# Interface edits in a minibinder against a Pseudoxanthomonas monooxygenase

The target is an antibiotic biosynthesis monooxygenase from Pseudoxanthomonas, possibly a single domain of the protein. Its site combines a β-strand with an adjacent helical surface bearing both nonpolar and charged side chains.

Target sequence: MYPDTPPTSVSYRYGLATFIKVQEGARDAFIDVLGEVATVACQTPGCLDYIISLVPGEPHGVFVTEFWRSIDDQRGALHRPEIVALIERCSPLIDRVEQRALEPVA

Starting 91-residue binder: QAARILERLGNEFVYEPKSGNFPLIYLVFQTAVAAGQLSPDTSEDEILRLARDFAASYPSLAEKYDEASLREAARELAENIREQAERIARR

Predicted complex (target, then binder):
């Protein structure tokens, strides 16, 4: 999977799995804003995938899976003013965030 | 136990928004992870330094977050890191 890479301390693939519990009644609005985040993110160098999912049995839950060429590419997306502005719009709709880093193996 | 906490601290983020600073807190957290600068003992002042370095690297974002916002976010993130370390220790 990993090509011969001259000196690197960074994985070629970096993932994030994020569960967001939204405020009561806020899920549709949150998904609308997050859809804009996904659009901007996927136009960013190094974005391999950005998928927004519902979680069966979680009426206030939204799950995001992101895969990036590197953690630095994902960081670059987060530094874009339009991404910051969209995250600011999401903030009041969020009750709780649980995120975990992933190291893809296939 | 200390090694286990350090190993996991940068790979997990659990947060309940308390203020309008969530975007800044998340960005500073991710920056600290990339820099390898998280520990249960990471101080508010260390986080603030990272937040300032972050803002200096991206002037368009520095325009949005004044010094007061940086300090508030650093305080909240430092508290979050300590709480997360305590949760990990209890597992």
């Amino acid at each position: 999977m990993y090509p011969d890479t001259p000196p690197t301390s960074v994985s070629y693939r970096y993932g994030l799995a994020t569960f967001i519990k939204v405020q009561e009644g806020a899920r549709d609005a949150f998904i609308d804003v997050l859809g804009e985040v996904a659009t901007v993110a996927c136009q960013t160098p190094g974005c391999l995938d950005y998928i927004i999912s519902l979680v069966p049995g979680e009426p206030h839950g939204v799950f995001v899976t992101e895969f990036w060429r590197s953690i630095d590419d994902q960081r670059g997306a987060l530094h874009r003013p339009e991404i910051v502005a969209l995250i600011e719009r999401c903030s009041p709709l969020i009750d709780r965030v649980e995120q975990r880093a992933l190291e893809p193996v296939a | 136990q200390a090694a286990r906490i350090l190993e996991r601290l940068g790979n997990e983020f659990v947060y309940e928004p308390k203020s309008g600073n969530f975007p800044l807190i998340y960005l500073v957290f991710q920056t600290a992870v990339a820099a390898g600068q998280l520990s249960p003992d990471t101080s508010e002042d260390e986080i603030l330094r990272l937040a300032r370095d972050f803002a200096a690297s991206y002037p368009s974002l520095a325009e949005k977050y004044d010094e007061a916002s940086l300090r508030e976010a650093a305080r909240e993130l430092a508290e979050n890191i300590r709480e997360q370390a305590e949760r990990i220790a209890r597992r």

In the starting design, binder residues 11 to 15 pair through backbone hydrogen bonds with target Val97, Gln99 and Ala101. The binder's second helix lies against target Leu78, Ile87 and Ser91, and a later segment reaches target His79, Val84 and Glu88. All structures and binding outcomes here are predicted rather than measured.

Each variant edits the binder and is compared with the working design, the best so far. Edits carry forward only where stated.

## 1. Phe13 to Val and Glu16 to Gly

Phe13, on the binder's strand, rests on target Val97 and shares a backbone hydrogen bond with target Gln99, while Glu16 forms a salt bridge with target Arg96. The two edits are predicted to diminish binding sharply, and no reliable complex emerges. A smaller side chain, a lost charge pair and a more flexible loop could all contribute.

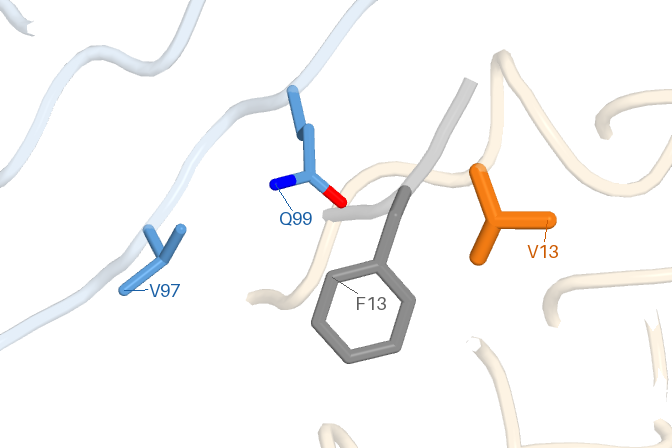
Phe13 to Val beside target Val97 and Gln99, with the old side chain gray, the new one orange and target residues blue. In every panel, a dashed line is a polar contact in that particular model; the text goes by what most predictions agree on, which may be fewer bonds.

## 2. Tyr15 to Ile and Tyr26 to Val

Tyr15 pairs through its backbone with target Val97. Tyr26, in the second helix, contacts target Leu78 and hydrogen-bonds to target Gln99. Predicted binding is greatly diminished, and the binder's placement becomes uncertain. Replacing two rings with short, branched side chains may leave both strand and helix poorly supported.

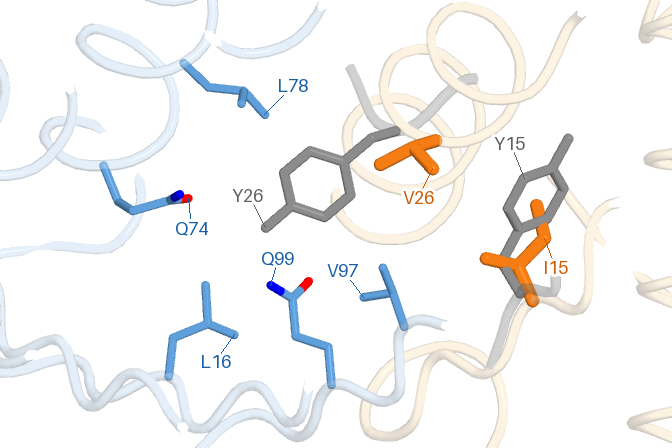
Tyr15 to Ile and Tyr26 to Val, with target Leu16, Gln74, Leu78, Val97 and Gln99.

## 3. Tyr15 to Ile

Here Tyr15, the backbone partner of target Val97, changes alone. The edit is predicted to diminish binding. Ile15 keeps the backbone bond, but binder Phe13 loses its packing against target Val97, suggesting that tyrosine helps seat the strand. The milder loss than in variant 2 implies that Tyr26 to Val adds harm there.

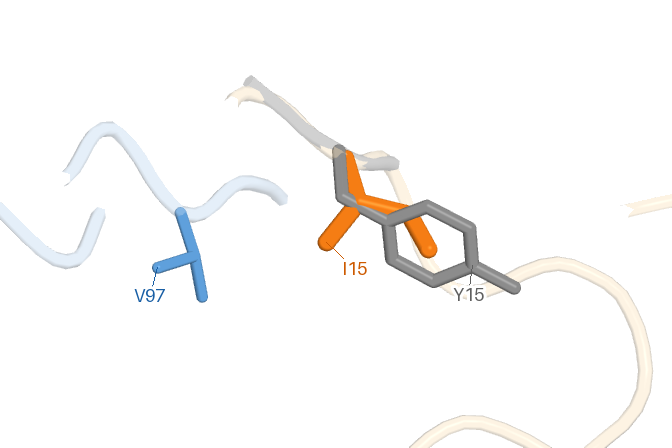
Tyr15 to Ile beside target Val97.

## 4. Phe13 to Leu

Phe13 lays its ring against target Val97 and pairs with the backbone of target Gln99. Leucine diminishes modelled binding. The backbone bond survives, but the side-chain contact disappears, as does that between binder Phe22 and target Ile87. Nonpolar character alone seems insufficient without the ring's reach.

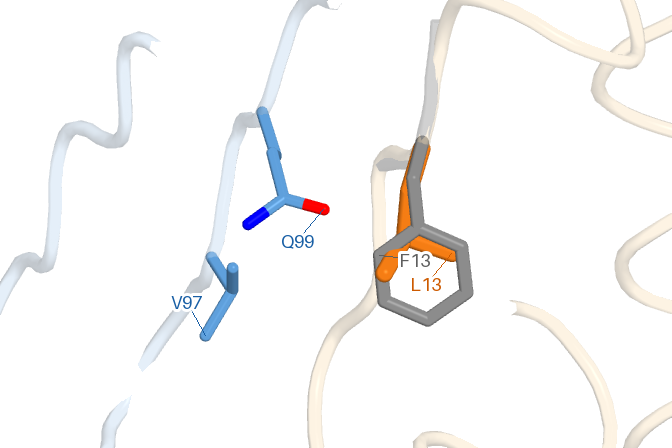
Phe13 to Leu with target Val97 and Gln99.

## 5. Tyr26 to Ile and Gln30 to Glu

Tyr26 and Gln30 sit one helical turn apart, and each touches target Leu78 and hydrogen-bonds to target Gln99. Together the edits are predicted to diminish binding severely. Neither new residue holds a consistent contact with the target. Isoleucine probably lacks the reach, and glutamate may be costly to bury beside a leucine, though their effects cannot be separated.

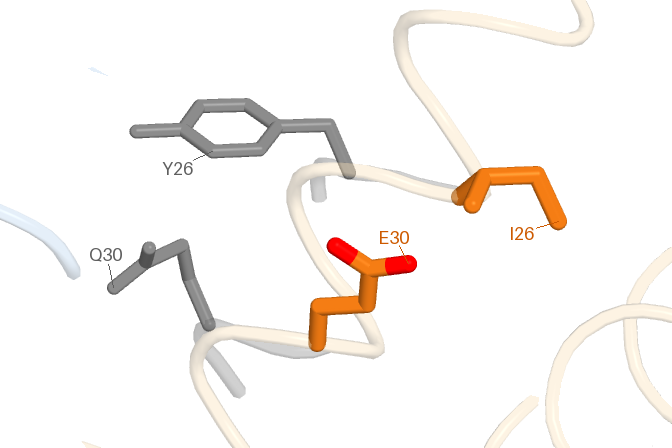
Tyr26 to Ile and Gln30 to Glu, with the old binder overlaid on the new pose and no target residue near enough to draw.

## 6. Tyr15 to Glu

The link from Tyr15 to target Val97 uses only backbone atoms. With glutamate here, predicted binding is greatly diminished, and no dependable pose is found. Alongside variant 3, this suggests that the side chain matters too: a nonpolar, strand-favoring residue partly substitutes for the ring, whereas a charged one does much worse.

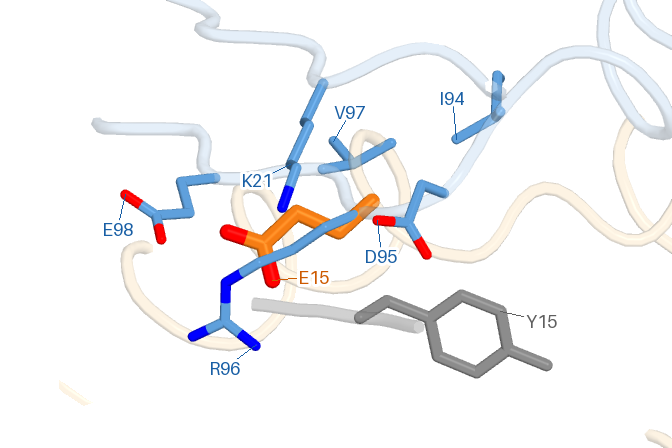
Tyr15 to Glu, overlaid on the earlier pose, with target Lys21 and Ile94 through Glu98.

## 7. Ala34 to Asp and Leu61 to Gln

Ala34, in the second helix, grazes target Arg75, while Leu61, in the fourth, nestles against target His79, Pro81 and Val84. The pair is predicted to diminish binding markedly, leaving the complex ill-defined. Any attraction between aspartate and the target arginine may be outweighed by making two nonpolar positions polar.

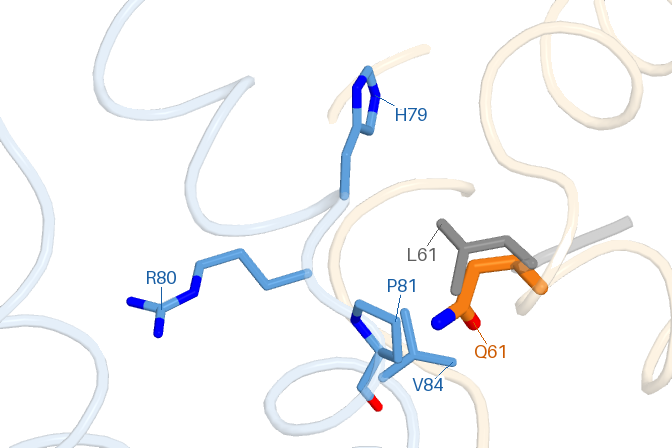
Leu61 to Gln, overlaid on the earlier pose, with target His79, Arg80, Pro81 and Val84.

## 8. Glu12 to His and Phe22 to Ala

Glu12, on the strand, forms a salt bridge with target Arg100. Phe22, early in the second helix, covers target Ile87, Ser91 and Val97. These edits diminish computed binding. His12 trades the salt bridge for packing against target Glu98 and Arg100 and a hydrogen bond to the former, while Ala22 only brushes target Ser91. The new contacts apparently fail to repay the lost ring and charge pair.

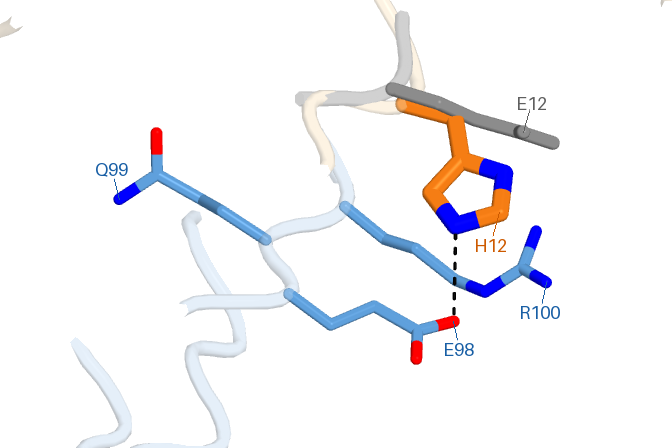
Glu12 to His with target Glu98, Gln99 and Arg100.

## 9. Tyr58 to His

Tyr58, in the loop before the fourth helix, touches and hydrogen-bonds to target His79. Histidine is predicted to boost binding, and the edit enters the working design. His58 bonds to the backbone of target His79 and contacts both that residue and target Val84. Binder Tyr26 and Leu27 also reach target Ile87, so the smaller ring may let the binder settle more snugly on the helical surface.

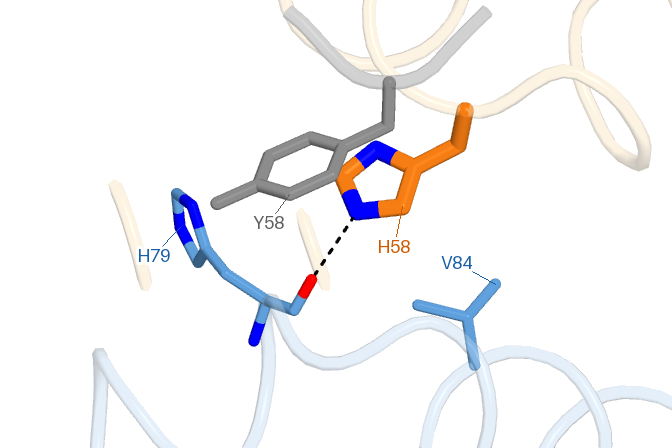
Tyr58 to His with target His79 and Val84, the old binder overlaid on the new pose.

## 10. Leu27 to Phe and Ser60 to Gln

Leu27, in the second helix, now touches target Leu78, Val84 and Ile87, and Ser60, in the fourth, hydrogen-bonds to target Glu88. The edits greatly diminish predicted binding. Phe27 keeps the same partners, but Gln60 switches to target Val84 and the backbone of target Pro81. Binder Pro23 and Tyr26 lose target Ile87, suggesting that the added bulk disturbs the fit.

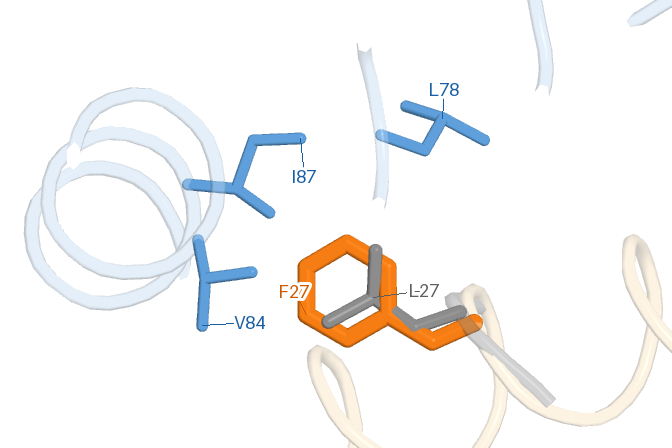
Leu27 to Phe among target Leu78, Val84 and Ile87.

## 11. Ser60 to Ala

The hydroxyl of Ser60 bonds to target Glu88. Removing it is predicted to diminish binding. Ala60 has no lasting target contact, binder Tyr26 and Leu27 leave target Ile87, and binder Ala34 leaves target Arg75. This one hydrogen bond may therefore help position the wider interface.

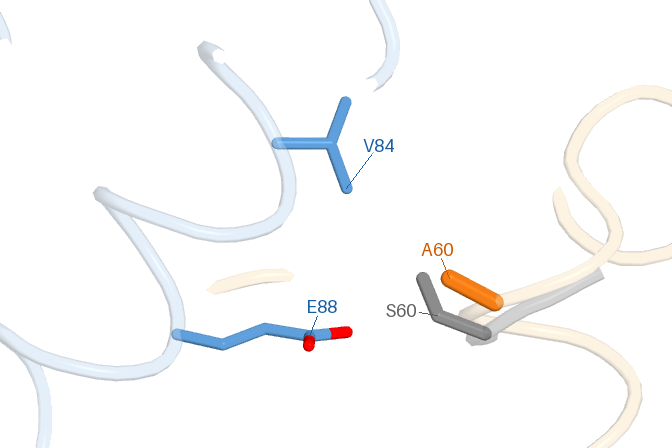
Ser60 to Ala with target Val84 and Glu88.

## 12. Phe22 to Leu

In the working design, Phe22 lies against target Ser91, Ile94 and Val97. Modelled binding is diminished with leucine. Leu22 retains the first two partners but misses the third, and binder Leu27 loses target Ile87. As at binder position 13, a ring appears to span a surface that leucine cannot.

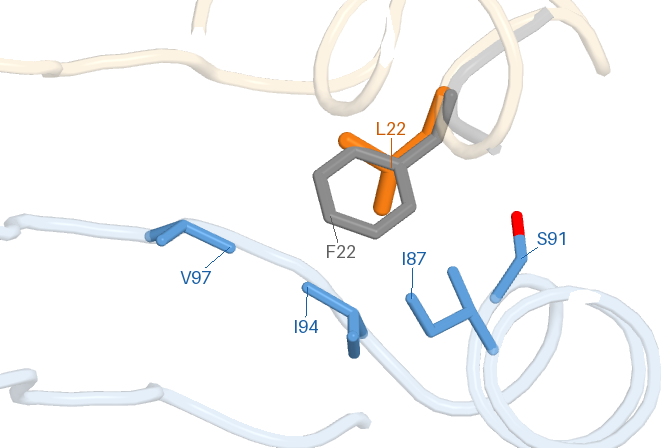
Phe22 to Leu with target Ile87, Ser91, Ile94 and Val97.

## 13. Tyr26 to His and Ala34 to Ile

Tyr26 contacts target Leu78, Ile87 and Gln99, hydrogen-bonding to the last, and Ala34 sits against target Ile71 and Arg75. This combination is predicted to diminish binding sharply. His26 has no stable target partner, and Ile34 meets target Gln99 and Ala101 instead. The change of partners suggests a displaced helix, to which either the more polar ring or the bulkier isoleucine could contribute.

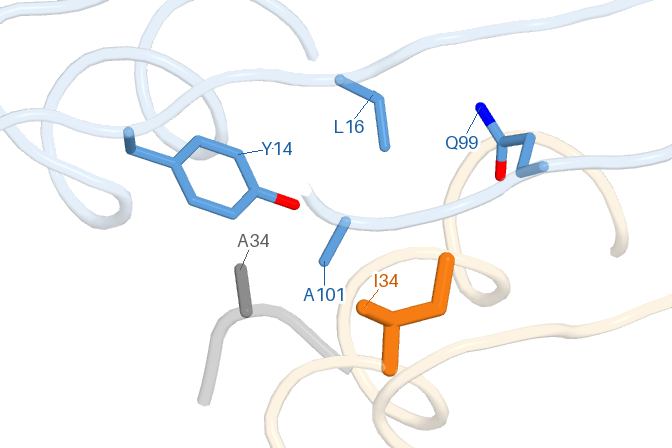
Ala34 to Ile with target Tyr14, Leu16, Gln99 and Ala101, the old binder overlaid on the new pose.

## 14. Leu27 to Ala

Leu27 occupies the nonpolar patch formed by target Leu78, Val84 and Ile87. Shortening it diminishes predicted binding. Ala27 makes no persistent target contact while the rest of the interface holds, which points to lost hydrophobic packing as the cause.

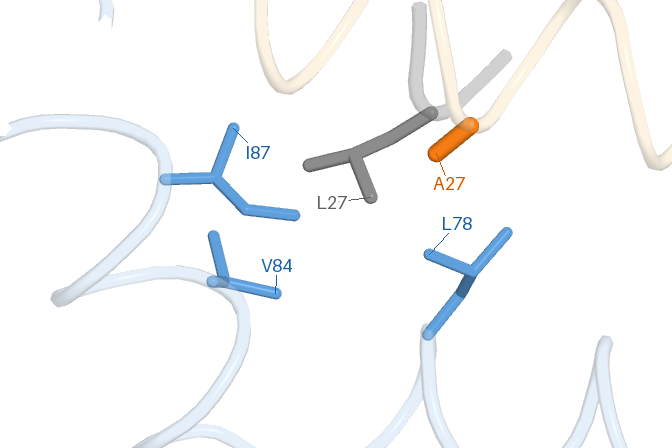
Leu27 to Ala with target Leu78, Val84 and Ile87.

## 15. Leu61 to Ala

Leu61 now rests against target Val84 and Glu88. Alanine is predicted to diminish binding greatly. Ala61 only skims target Glu88, binder Lys64 loses its salt bridge to that residue, and binder Leu27 loses target Ile87. The leucine likely anchors the fourth helix and so supports neighboring contacts.

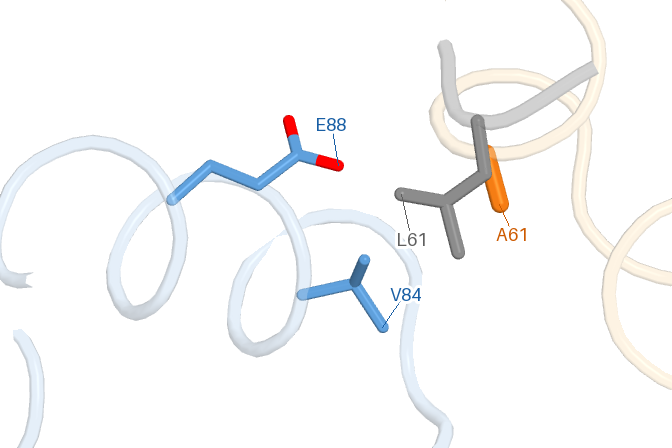
Leu61 to Ala with target Val84 and Glu88.

## 16. Tyr26 to Phe and Gln30 to Asn

Both original residues touch target Leu78 and hydrogen-bond to target Gln99, and Tyr26 also meets target Ile87. The edits are predicted to boost binding, and both join His58 in the working design. Phe26 retains only target Ile87, while Asn30 preserves both of the glutamine's interactions. Binder Thr31 gains target Leu78, although binder Pro23 loses target Ile87. A nonpolar ring and a shorter amide may let the helix sit closer, but neither edit is tested alone.

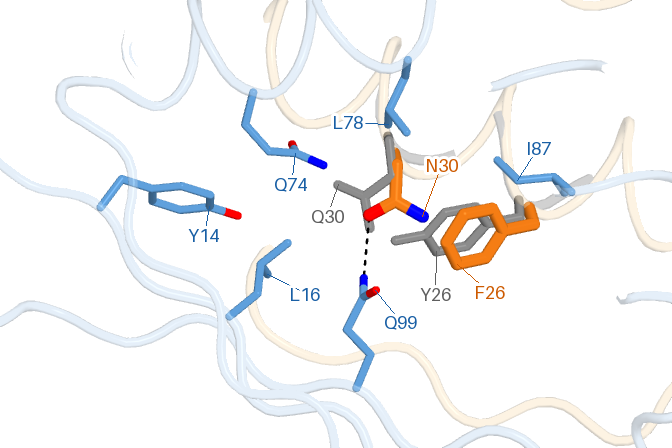
Tyr26 to Phe and Gln30 to Asn, with target Tyr14, Leu16, Gln74, Leu78, Ile87 and Gln99.

## 17. Pro23 to Met and Leu61 to Lys

Pro23, in the second helix, touches target Glu88 and Ser91, and Leu61 touches target Val84 and Glu88. Computed binding is severely diminished. Met23 reaches target Val84, Ile87 and Glu88, and Lys61 forms a salt bridge with the last, but binder Phe26 and Leu27 both lose target Ile87. Methionine may crowd them out, and a charge pair may be a poor substitute for leucine's packing.

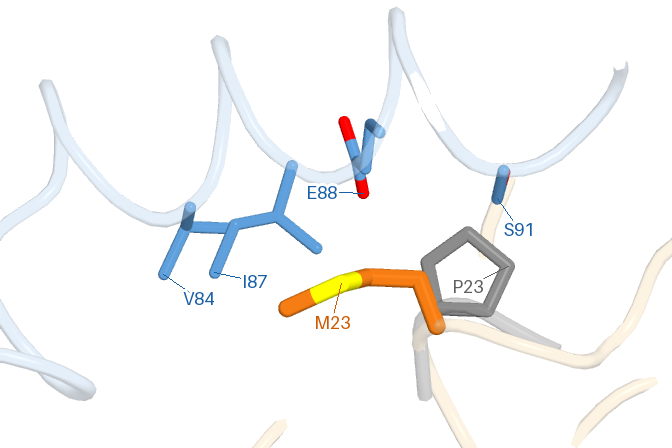
Pro23 to Met with target Val84, Ile87, Glu88 and Ser91.

## 18. Asp41 to Gly

Asp41 lies in a binder loop without regular target contact. The edit is predicted to diminish binding. Gly41 likewise has no target partner, so the contacts do not explain the result. Greater loop flexibility is one possibility.

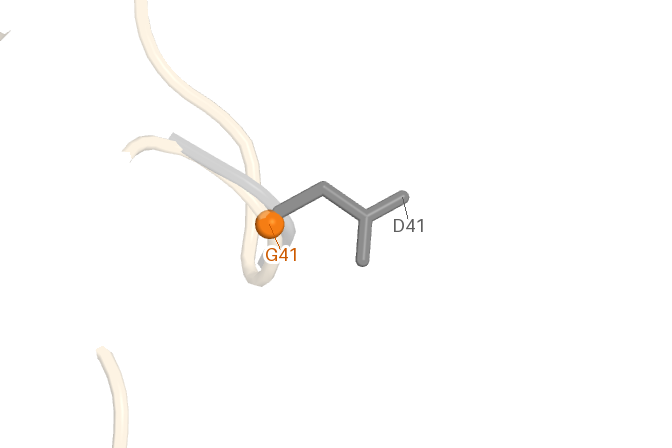
Asp41 to Gly, with no target residue near enough to draw.

## 19. Asn80 to His

Asn80, in the binder's fifth helix, has no consistent contact with the target. Predicted binding is essentially unchanged, and the edit is not kept. His80 also stays off the interface. Binder Asn11 and Phe13 lose their packing against target Ala101 and Val97, respectively, without evident cost.

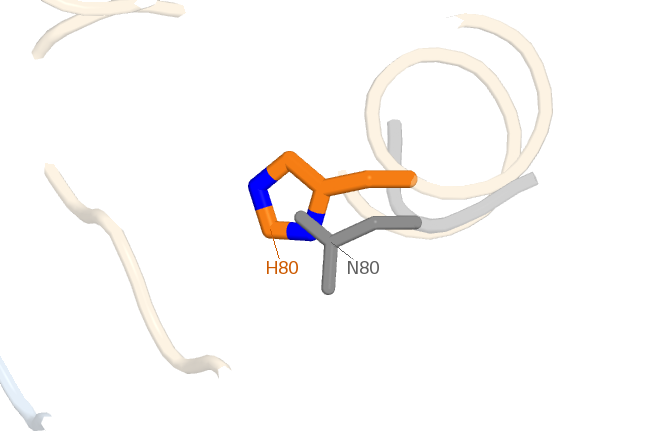
Asn80 to His, with no target residue close enough to show.

## The resulting design and what the target favors

The best design is variant 16, which carries Tyr26 to Phe, Gln30 to Asn and Tyr58 to His. Together these edits are predicted to boost binding greatly over the start, and the interface is modelled with confidence.

Final sequence: QAARILERLGNEFVYEPKSGNFPLIFLVFNTAVAAGQLSPDTSEDEILRLARDFAASHPSLAEKYDEASLREAARELAENIREQAERIARR

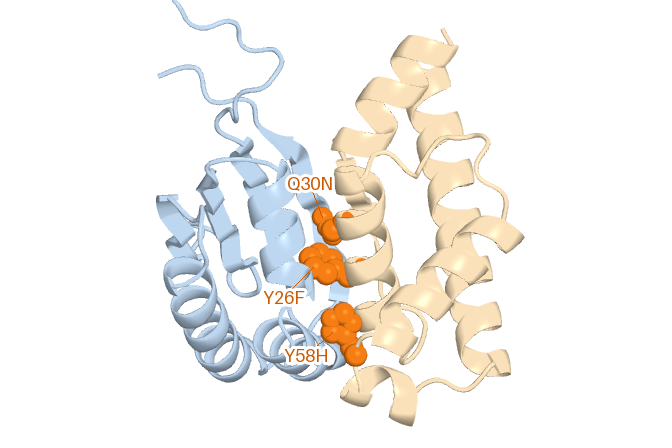
The whole final complex, with the target pale blue, the binder pale orange and side chains that differ from the start as orange spheres.

Along the target's strand, the predictions favor backbone pairing through binder residues 11 to 15, with aromatic side chains at 13 and 15. Binder Glu16 adds a salt bridge to target Arg96, though its separate value is untested.

In the binder's second helix, they favor phenylalanine at 22 to span target Ser91, Ile94 and Val97, and leucine at 27 to fill the patch of target Leu78, Val84 and Ile87. Phenylalanine at 26 and asparagine at 30 are favored as a pair, combining nonpolar packing with a hydrogen bond to target Gln99. Farther along the binder, the preferred residues are histidine at 58 against target His79 and Val84, serine at 60 to bond with target Glu88, and leucine at 61 against target Val84.

The predictions disfavor replacing the interface rings with aliphatic side chains, placing glutamate at binder position 15, trimming the leucines at 27 and 61, and putting glycine at 41. Polar replacements at 61 and larger residues at 23, 27, 34 or 60 also fare poorly, although only paired edits support this. Overall, close nonpolar packing with a few well-placed hydrogen bonds is favored over new contacts that disturb the existing fit.